Target, a DinB family protein from Deinococcus: MPEKNWSRIEPNARYSPQIGALVEMMNYARMTTLQAVEGLTVEQLDAVPAGFFNSIGMLLAHIAAVDRLYQHVSFDERPYEEAEPSVLGGLSMGKQGTPPPTGQSLERLLTELEVSRAATLEAFAAKDDAWLASSLTVPYFLTA

Starting design, a 64-residue minibinder: MSEELREFLDSLVEFVKENAKKGKYIKPSFYVLDILDEFELAFAAGNEDIDKEYFDELMETLFS

The site is a largely helical surface of the target, with hydrophobic residues such as Leu22, Met25 and Leu59 alongside the charged Arg30, Asp67 and Arg117. The binder meets it mainly through its first two helices. All structures and binding effects here are computed, and none has been tested experimentally. Each variant makes substitutions in the binder and is compared with the parent sequence, the best design up to that point.

## Variant 1: positions 30 and 34

What happens when phenylalanine 30 goes to leucine and aspartate 34 to glutamate? In helix 2, Phe30 rests against target Tyr70 and Tyr140. Asp34 touches target Val66 and forms a salt bridge with Arg117, near the like-charged Asp67.

Result: The pair is predicted to boost binding and becomes the parent sequence. Leu30 keeps its contacts and adds target Leu136, while Glu34 keeps the salt bridge. A closer hydrophobic fit or a longer acidic reach could be responsible.

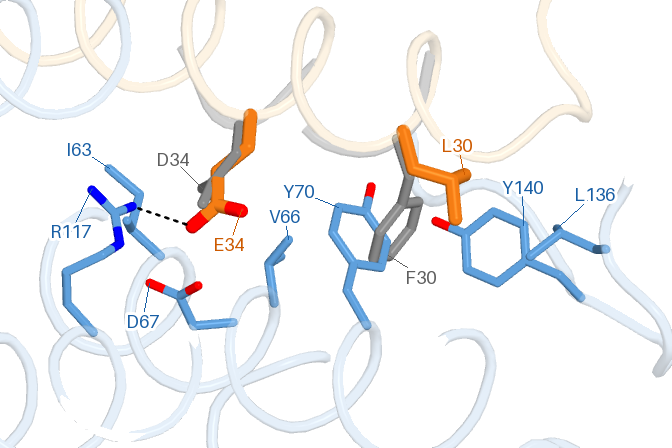
Phenylalanine 30 to leucine and aspartate 34 to glutamate, with old side chains gray, new ones orange and target residues, including Tyr70, Arg117 and Leu136, blue. In every panel, a dashed line is a polar contact in that particular model; the text goes by what most predictions agree on, which may be fewer bonds.

## Variant 2: positions 37 and 38

How does the binder take aspartate 37 to tyrosine with glutamate 38 to lysine? Asp37 only grazes target His62 and Ile63. Glu38 forms salt bridges with target Arg30 and Arg117, hydrogen-bonds to Thr33 and touches Ala29 and Ile63.

Result: Predicted affinity falls sharply, and the model cannot place the binder reliably. A positive lysine facing arginines is a likely cause, though the tyrosine may contribute.

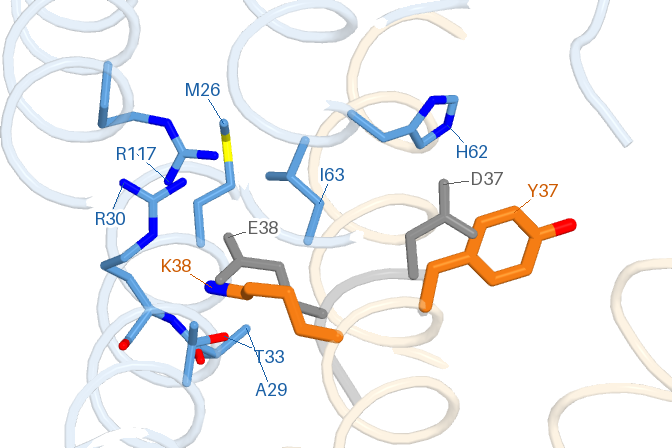
Aspartate 37 to tyrosine and glutamate 38 to lysine, laid onto the parent's pose near target Arg30, His62 and Arg117.

## Variant 3: positions 19 and 45

What about asparagine 19 to phenylalanine and alanine 45 to leucine? Asn19, in helix 1, hydrogen-bonds to target Gln18. Ala45, in helix 2, touches target Ala36 and Ile56.

Result: The modelled interface deteriorates badly. Phe19 reaches target Leu132 and Ala133 but cannot make the hydrogen bond. Leu45 finds no new partners, and binder Leu41 and Ala44 lose target Leu60 and Phe52, respectively, which may indicate crowding.

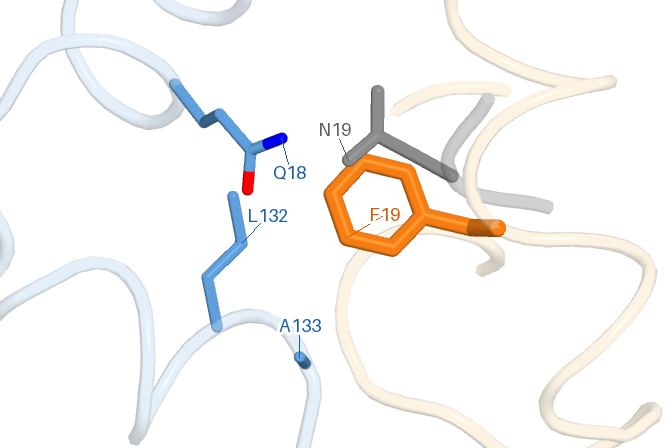
Asparagine 19 to phenylalanine beside target Gln18, Leu132 and Ala133.

## Variant 4: positions 19 and 34

What follows from asparagine 19 to alanine and glutamate 34 to proline? Their polar partners on the target are Gln18 and Arg117, respectively.

Result: By the model, this variant is much less likely to bind. Ala19 has no lasting contact, and Pro34 touches target Val66 and Tyr70 without a salt bridge. Proline also lacks the backbone NH that a helix relies on, so it may distort helix 2.

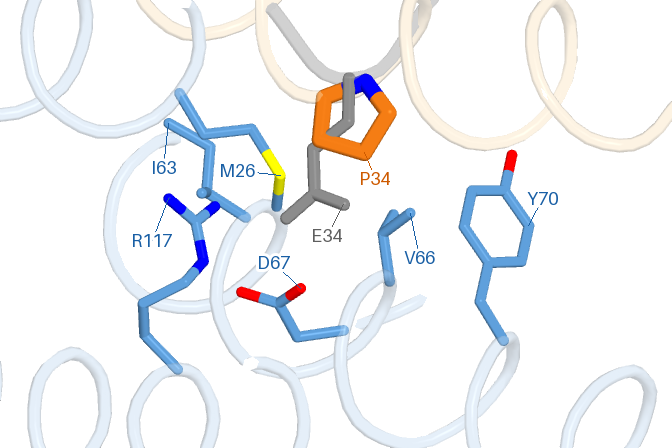
Glutamate 34 to proline near target Val66, Tyr70 and Arg117.

## Variant 5: position 38

What does glutamate 38 to lysine do alone? The glutamate pairs with target Arg30 and Arg117.

Result: The substitution is predicted to diminish binding severely, leaving no dependable pose. Charge reversal is enough without the tyrosine of variant 2, probably because attraction to the arginines becomes repulsion.

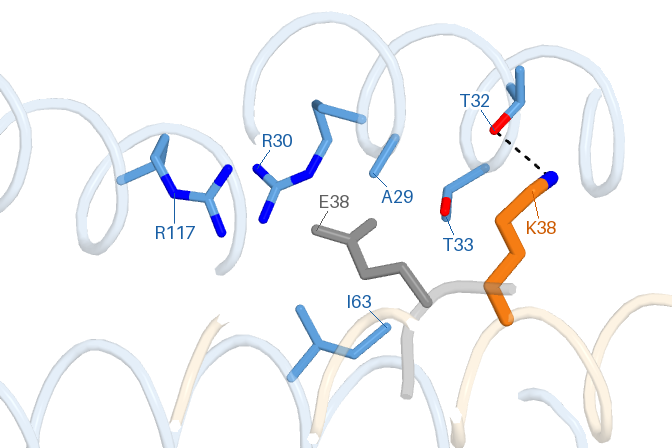
Glutamate 38 to lysine near target Arg30, Thr33 and Arg117.

## Variant 6: positions 31 and 38

How do tyrosine 31 to asparagine and glutamate 38 to tryptophan fare? Tyr31, in helix 2, nestles among target Leu22, Met26, Tyr70 and Phe124 and hydrogen-bonds to Ser74. Glu38 holds the target arginines.

Result: Predicted affinity drops steeply, and the binder's position is uncertain. Asparagine is probably too small and polar for the hydrophobic pocket, and tryptophan cannot form salt bridges. Either could account for the loss.

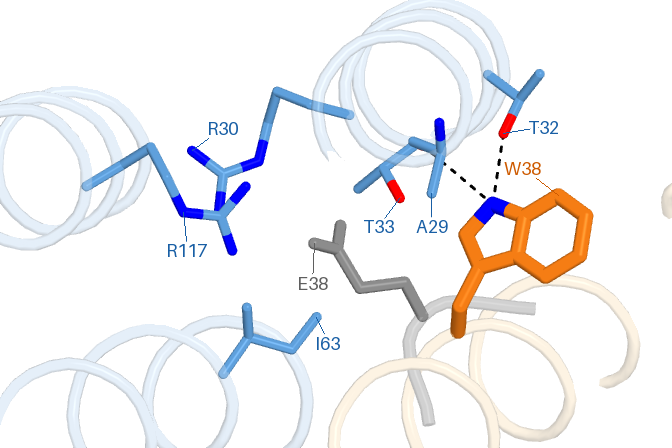
Glutamate 38 to tryptophan near target Arg30, Thr33 and Arg117.

## Variant 7: position 12

Does leucine 12 to valine matter? Leu12, in helix 1, leans on target Met25.

Result: Predicted binding is essentially unchanged, and the parent sequence stays. The shorter valine makes no consistent target contact, suggesting that this one contributes little.

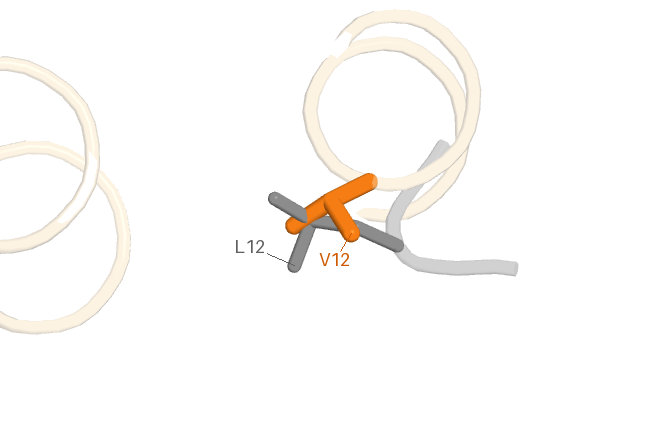
Leucine 12 to valine, with the parent laid onto the new pose and no target residue close enough to draw.

## Variant 8: positions 38 and 41

What comes of glutamate 38 to proline with leucine 41 to valine? Glu38 bridges to the target arginines, and Leu41, a turn further along, fits against target Thr33, Leu59, Leu60 and Ile63.

Result: The variant is far less likely to bind, by the model. Pro38 retains only target Ala29, and Val41 only Leu59 and Leu60. Lost salt bridges, thinner packing and a strained helix are all plausible causes.

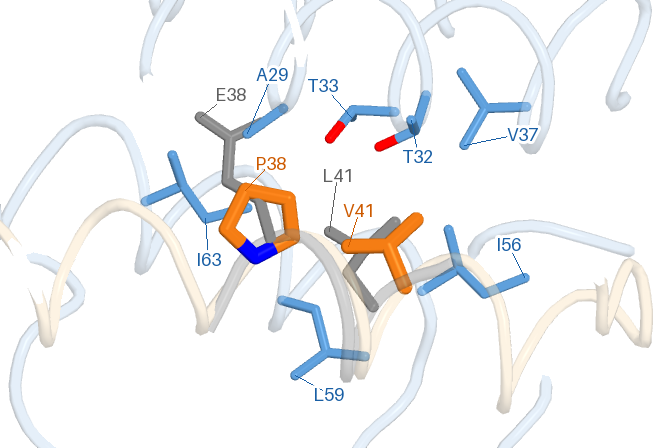
Glutamate 38 to proline and leucine 41 to valine near target Ala29, Thr33, Leu59 and Ile63.

## Variant 9: position 26

What is the effect of isoleucine 26 to tyrosine? Ile26, in the loop before helix 2, touches target Ser135.

Result: Predicted affinity falls. Tyr26 lies against target Ala133 and Ser134 instead, and binder Asn19 loses its hydrogen bond to target Gln18. The larger ring may shift this end of the binder.

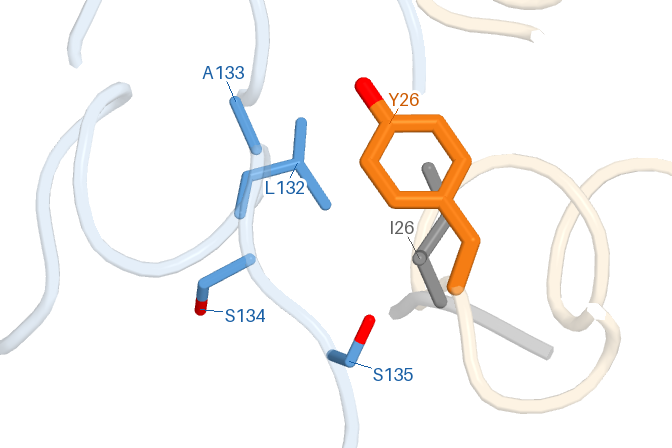
Isoleucine 26 to tyrosine beside target Ala133, Ser134 and Ser135.

## Variant 10: positions 28 and 34

What if proline 28 goes to isoleucine and glutamate 34 to phenylalanine? Pro28, early in helix 2, touches target Leu132, and Glu34 pairs with target Arg117.

Result: The modelled interface deteriorates. Ile28 adds a backbone hydrogen bond to target Leu132, and Phe34 spreads onto target Met26, Ile63 and Tyr70. The extra contact may not repay the lost salt bridge, although removing the proline could also matter.

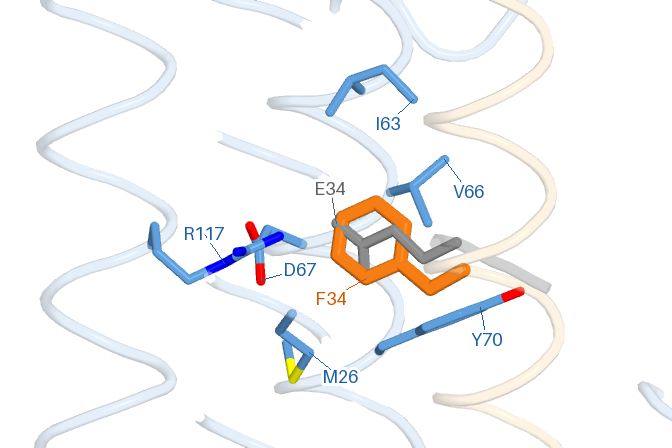
Glutamate 34 to phenylalanine among target Met26, Ile63, Tyr70 and Arg117.

## Variant 11: position 42

How does alanine 42 to leucine play out? Ala42, late in helix 2, only brushes target Thr32 and Ala36.

Result: Predicted affinity rises, and this becomes the parent sequence. Leu42 settles against target Thr32, probably filling space that alanine leaves open while still suiting the helix. Binder Lys27 also gains a hydrogen bond to the backbone of target Trp131, though a few contacts elsewhere lapse.

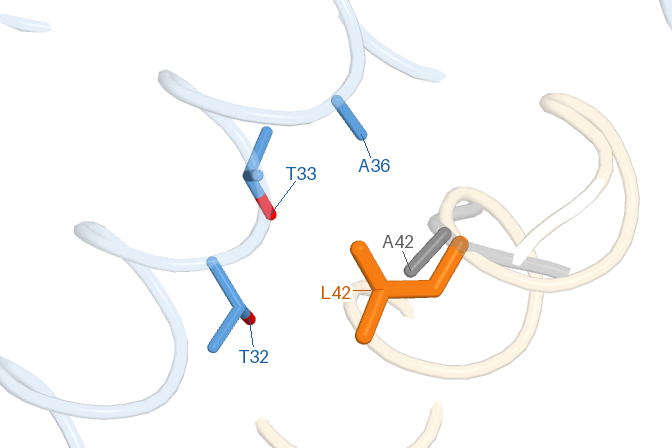
Alanine 42 to leucine beside target Thr32, Thr33 and Ala36.

## Variant 12: positions 34 and 61

What about glutamate 34 to aspartate with threonine 61 to arginine? Glu34 touches target Val66 and pairs with Arg117. Thr61, in helix 3, has no regular target contact.

Result: The pair is predicted to diminish binding greatly. Asp34 keeps the salt bridge but trades target Val66 for Tyr70, and Arg61 stays clear of the target. Binder Lys27 loses its hydrogen bond to target Trp131, but these modest shifts do not explain so large a drop.

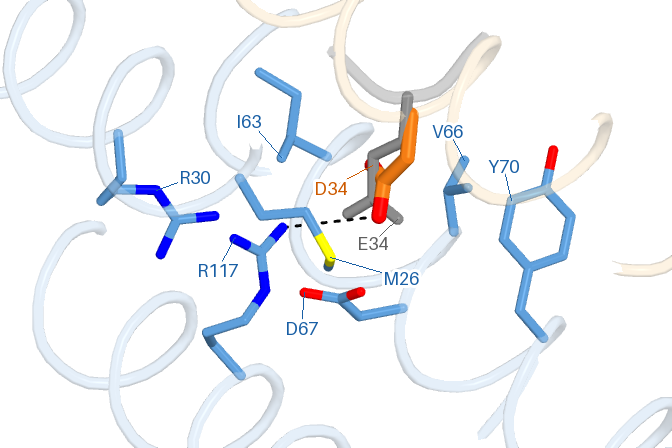
Glutamate 34 to aspartate near target Val66, Tyr70 and Arg117.

## Variant 13: positions 31 and 58

How do tyrosine 31 to tryptophan and leucine 58 to phenylalanine perform? Tyr31 occupies its pocket and hydrogen-bonds to target Ser74, while Leu58, in helix 3, is off the interface.

Result: By the model, binding becomes less likely. Trp31 reaches further, to target Asp67, Phe75 and Thr120, but loses the Ser74 bond. Phe58 remains off the interface, and either substitution could be responsible.

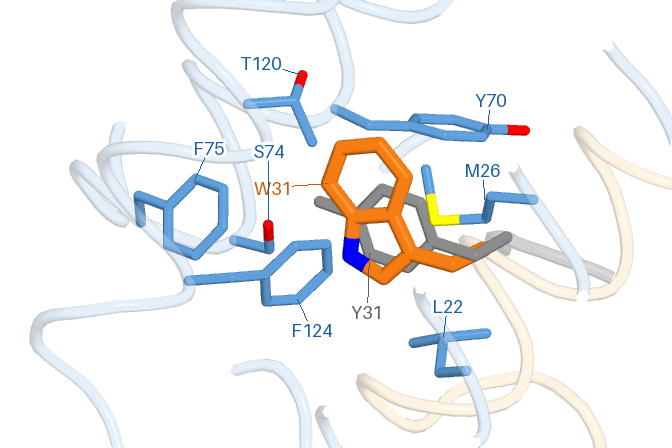
Tyrosine 31 to tryptophan among target Leu22, Tyr70, Ser74 and Phe124.

## Variant 14: position 58

What does leucine 58 to phenylalanine do by itself? Leu58 has no persistent partner on the target.

Result: Predicted affinity falls, although Phe58 has no such partner either. The ring may disturb the binder's own packing. This also means that the loss in variant 13 cannot be pinned on tryptophan.

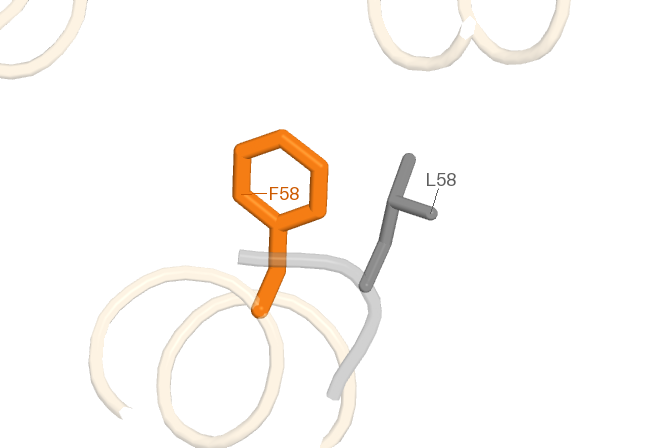
Leucine 58 to phenylalanine, with no target residue close enough to draw.

## Variant 15: positions 31 and 61

What happens when tyrosine 31 to tryptophan joins threonine 61 to arginine? Tyr31 sits in the pocket by target Ser74, and Thr61 lies outside the interface.

Result: The modelled interface deteriorates markedly. Trp31 again adds target Phe75 and Thr120 but lacks the Ser74 bond, and Arg61 finds no partner. Both variants carrying Arg61 fare poorly, but neither isolates it.

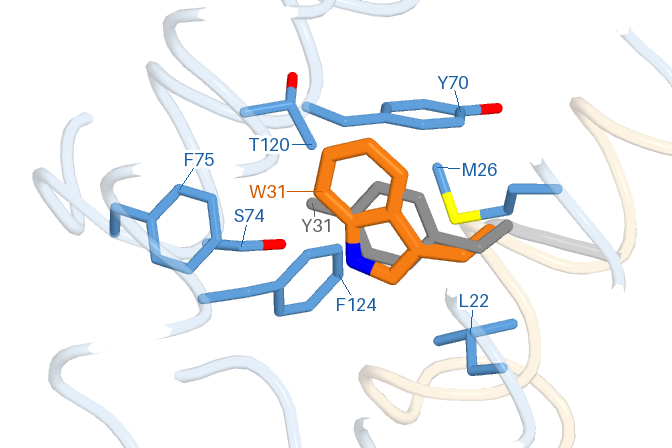
Tyrosine 31 to tryptophan near target Ser74, Phe75 and Thr120.

## Variant 16: positions 31 and 39

What results from tyrosine 31 to tryptophan with phenylalanine 39 to tyrosine? Tyr31 bonds to target Ser74, while Phe39, in helix 2, only skims target Ala29.

Result: Predicted affinity falls a long way. Tyr39 rests on target Ala29, and Trp31 again gains contacts while losing the hydrogen bond. The pocket may prefer tyrosine's size and hydroxyl, though tryptophan is never tried alone.

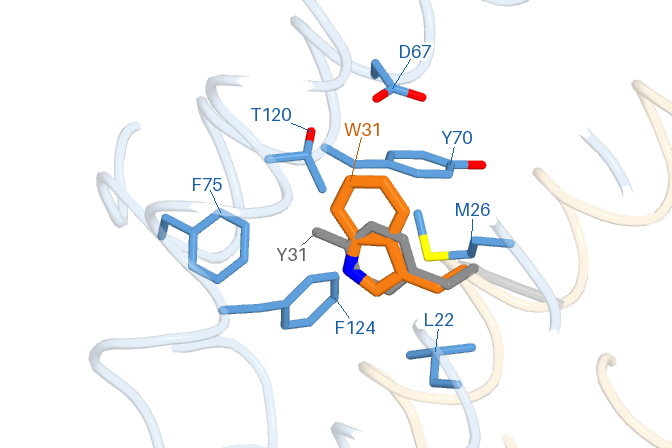
Tyrosine 31 to tryptophan among target Met26, Asp67, Tyr70 and Phe75.

## Variant 17: position 35

What does isoleucine 35 to valine change? Ile35, midway along helix 2, lies against target Met25 and Met26.

Result: This substitution is predicted to diminish binding substantially. Val35 touches the same methionines, so the contacts do not explain the drop. Losing one carbon may loosen a snug fit.

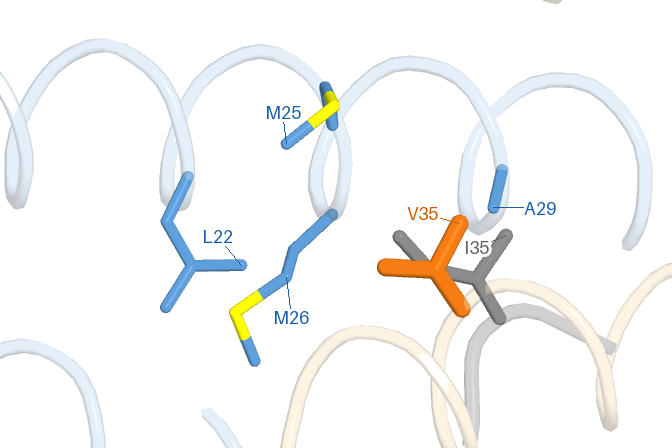
Isoleucine 35 to valine beside target Leu22, Met25, Met26 and Ala29.

## The final design

Variant 11 is the best overall, carrying phenylalanine 30 to leucine, aspartate 34 to glutamate and alanine 42 to leucine. Its interface is modelled with confidence, and its predicted binding is far better than the starting design's.

Final sequence: MSEELREFLDSLVEFVKENAKKGKYIKPSLYVLEILDEFELLFAAGNEDIDKEYFDELMETLFS

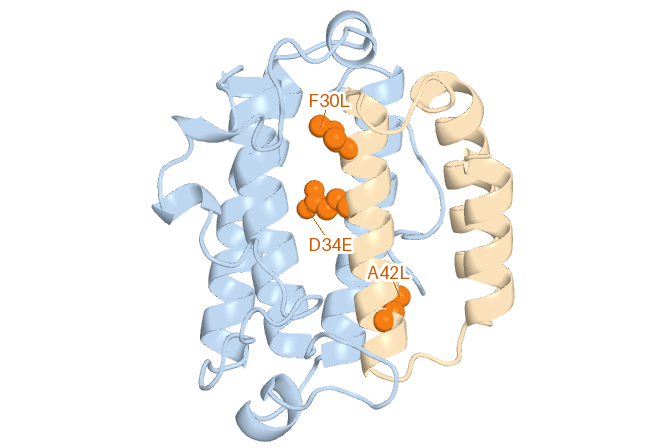
The whole final complex, with the target pale blue, the binder pale orange and side chains that differ from the start as orange spheres.

## What this target wants

The predictions favor a binder whose second helix combines acidic and closely fitted hydrophobic side chains. Glu38, facing target Arg30 and Arg117, is the clearest charge requirement, with Glu34 also pairing with Arg117. The favored hydrophobic set is Leu30 by target Leu136, Tyr31 in the pocket by Ser74, Ile35 on the methionines, Leu41 against Leu59 and Leu60, and Leu42 on Thr32. At the edge, the best design keeps hydrogen bonds from Asn19 to target Gln18 and from Lys27 to target Trp131 and Ser134, while position 12 tolerates valine.

The models argue against lysine at binder position 38, valine at 35, tyrosine at 26 and phenylalanine at 58, even though the last lies off the interface. Prolines at 34 or 38, tryptophan at 31 and arginine at 61 are also suspect, but appear only in combinations. Extra contacts alone do not raise predicted affinity here, and the variants that give up a salt bridge all fare worse.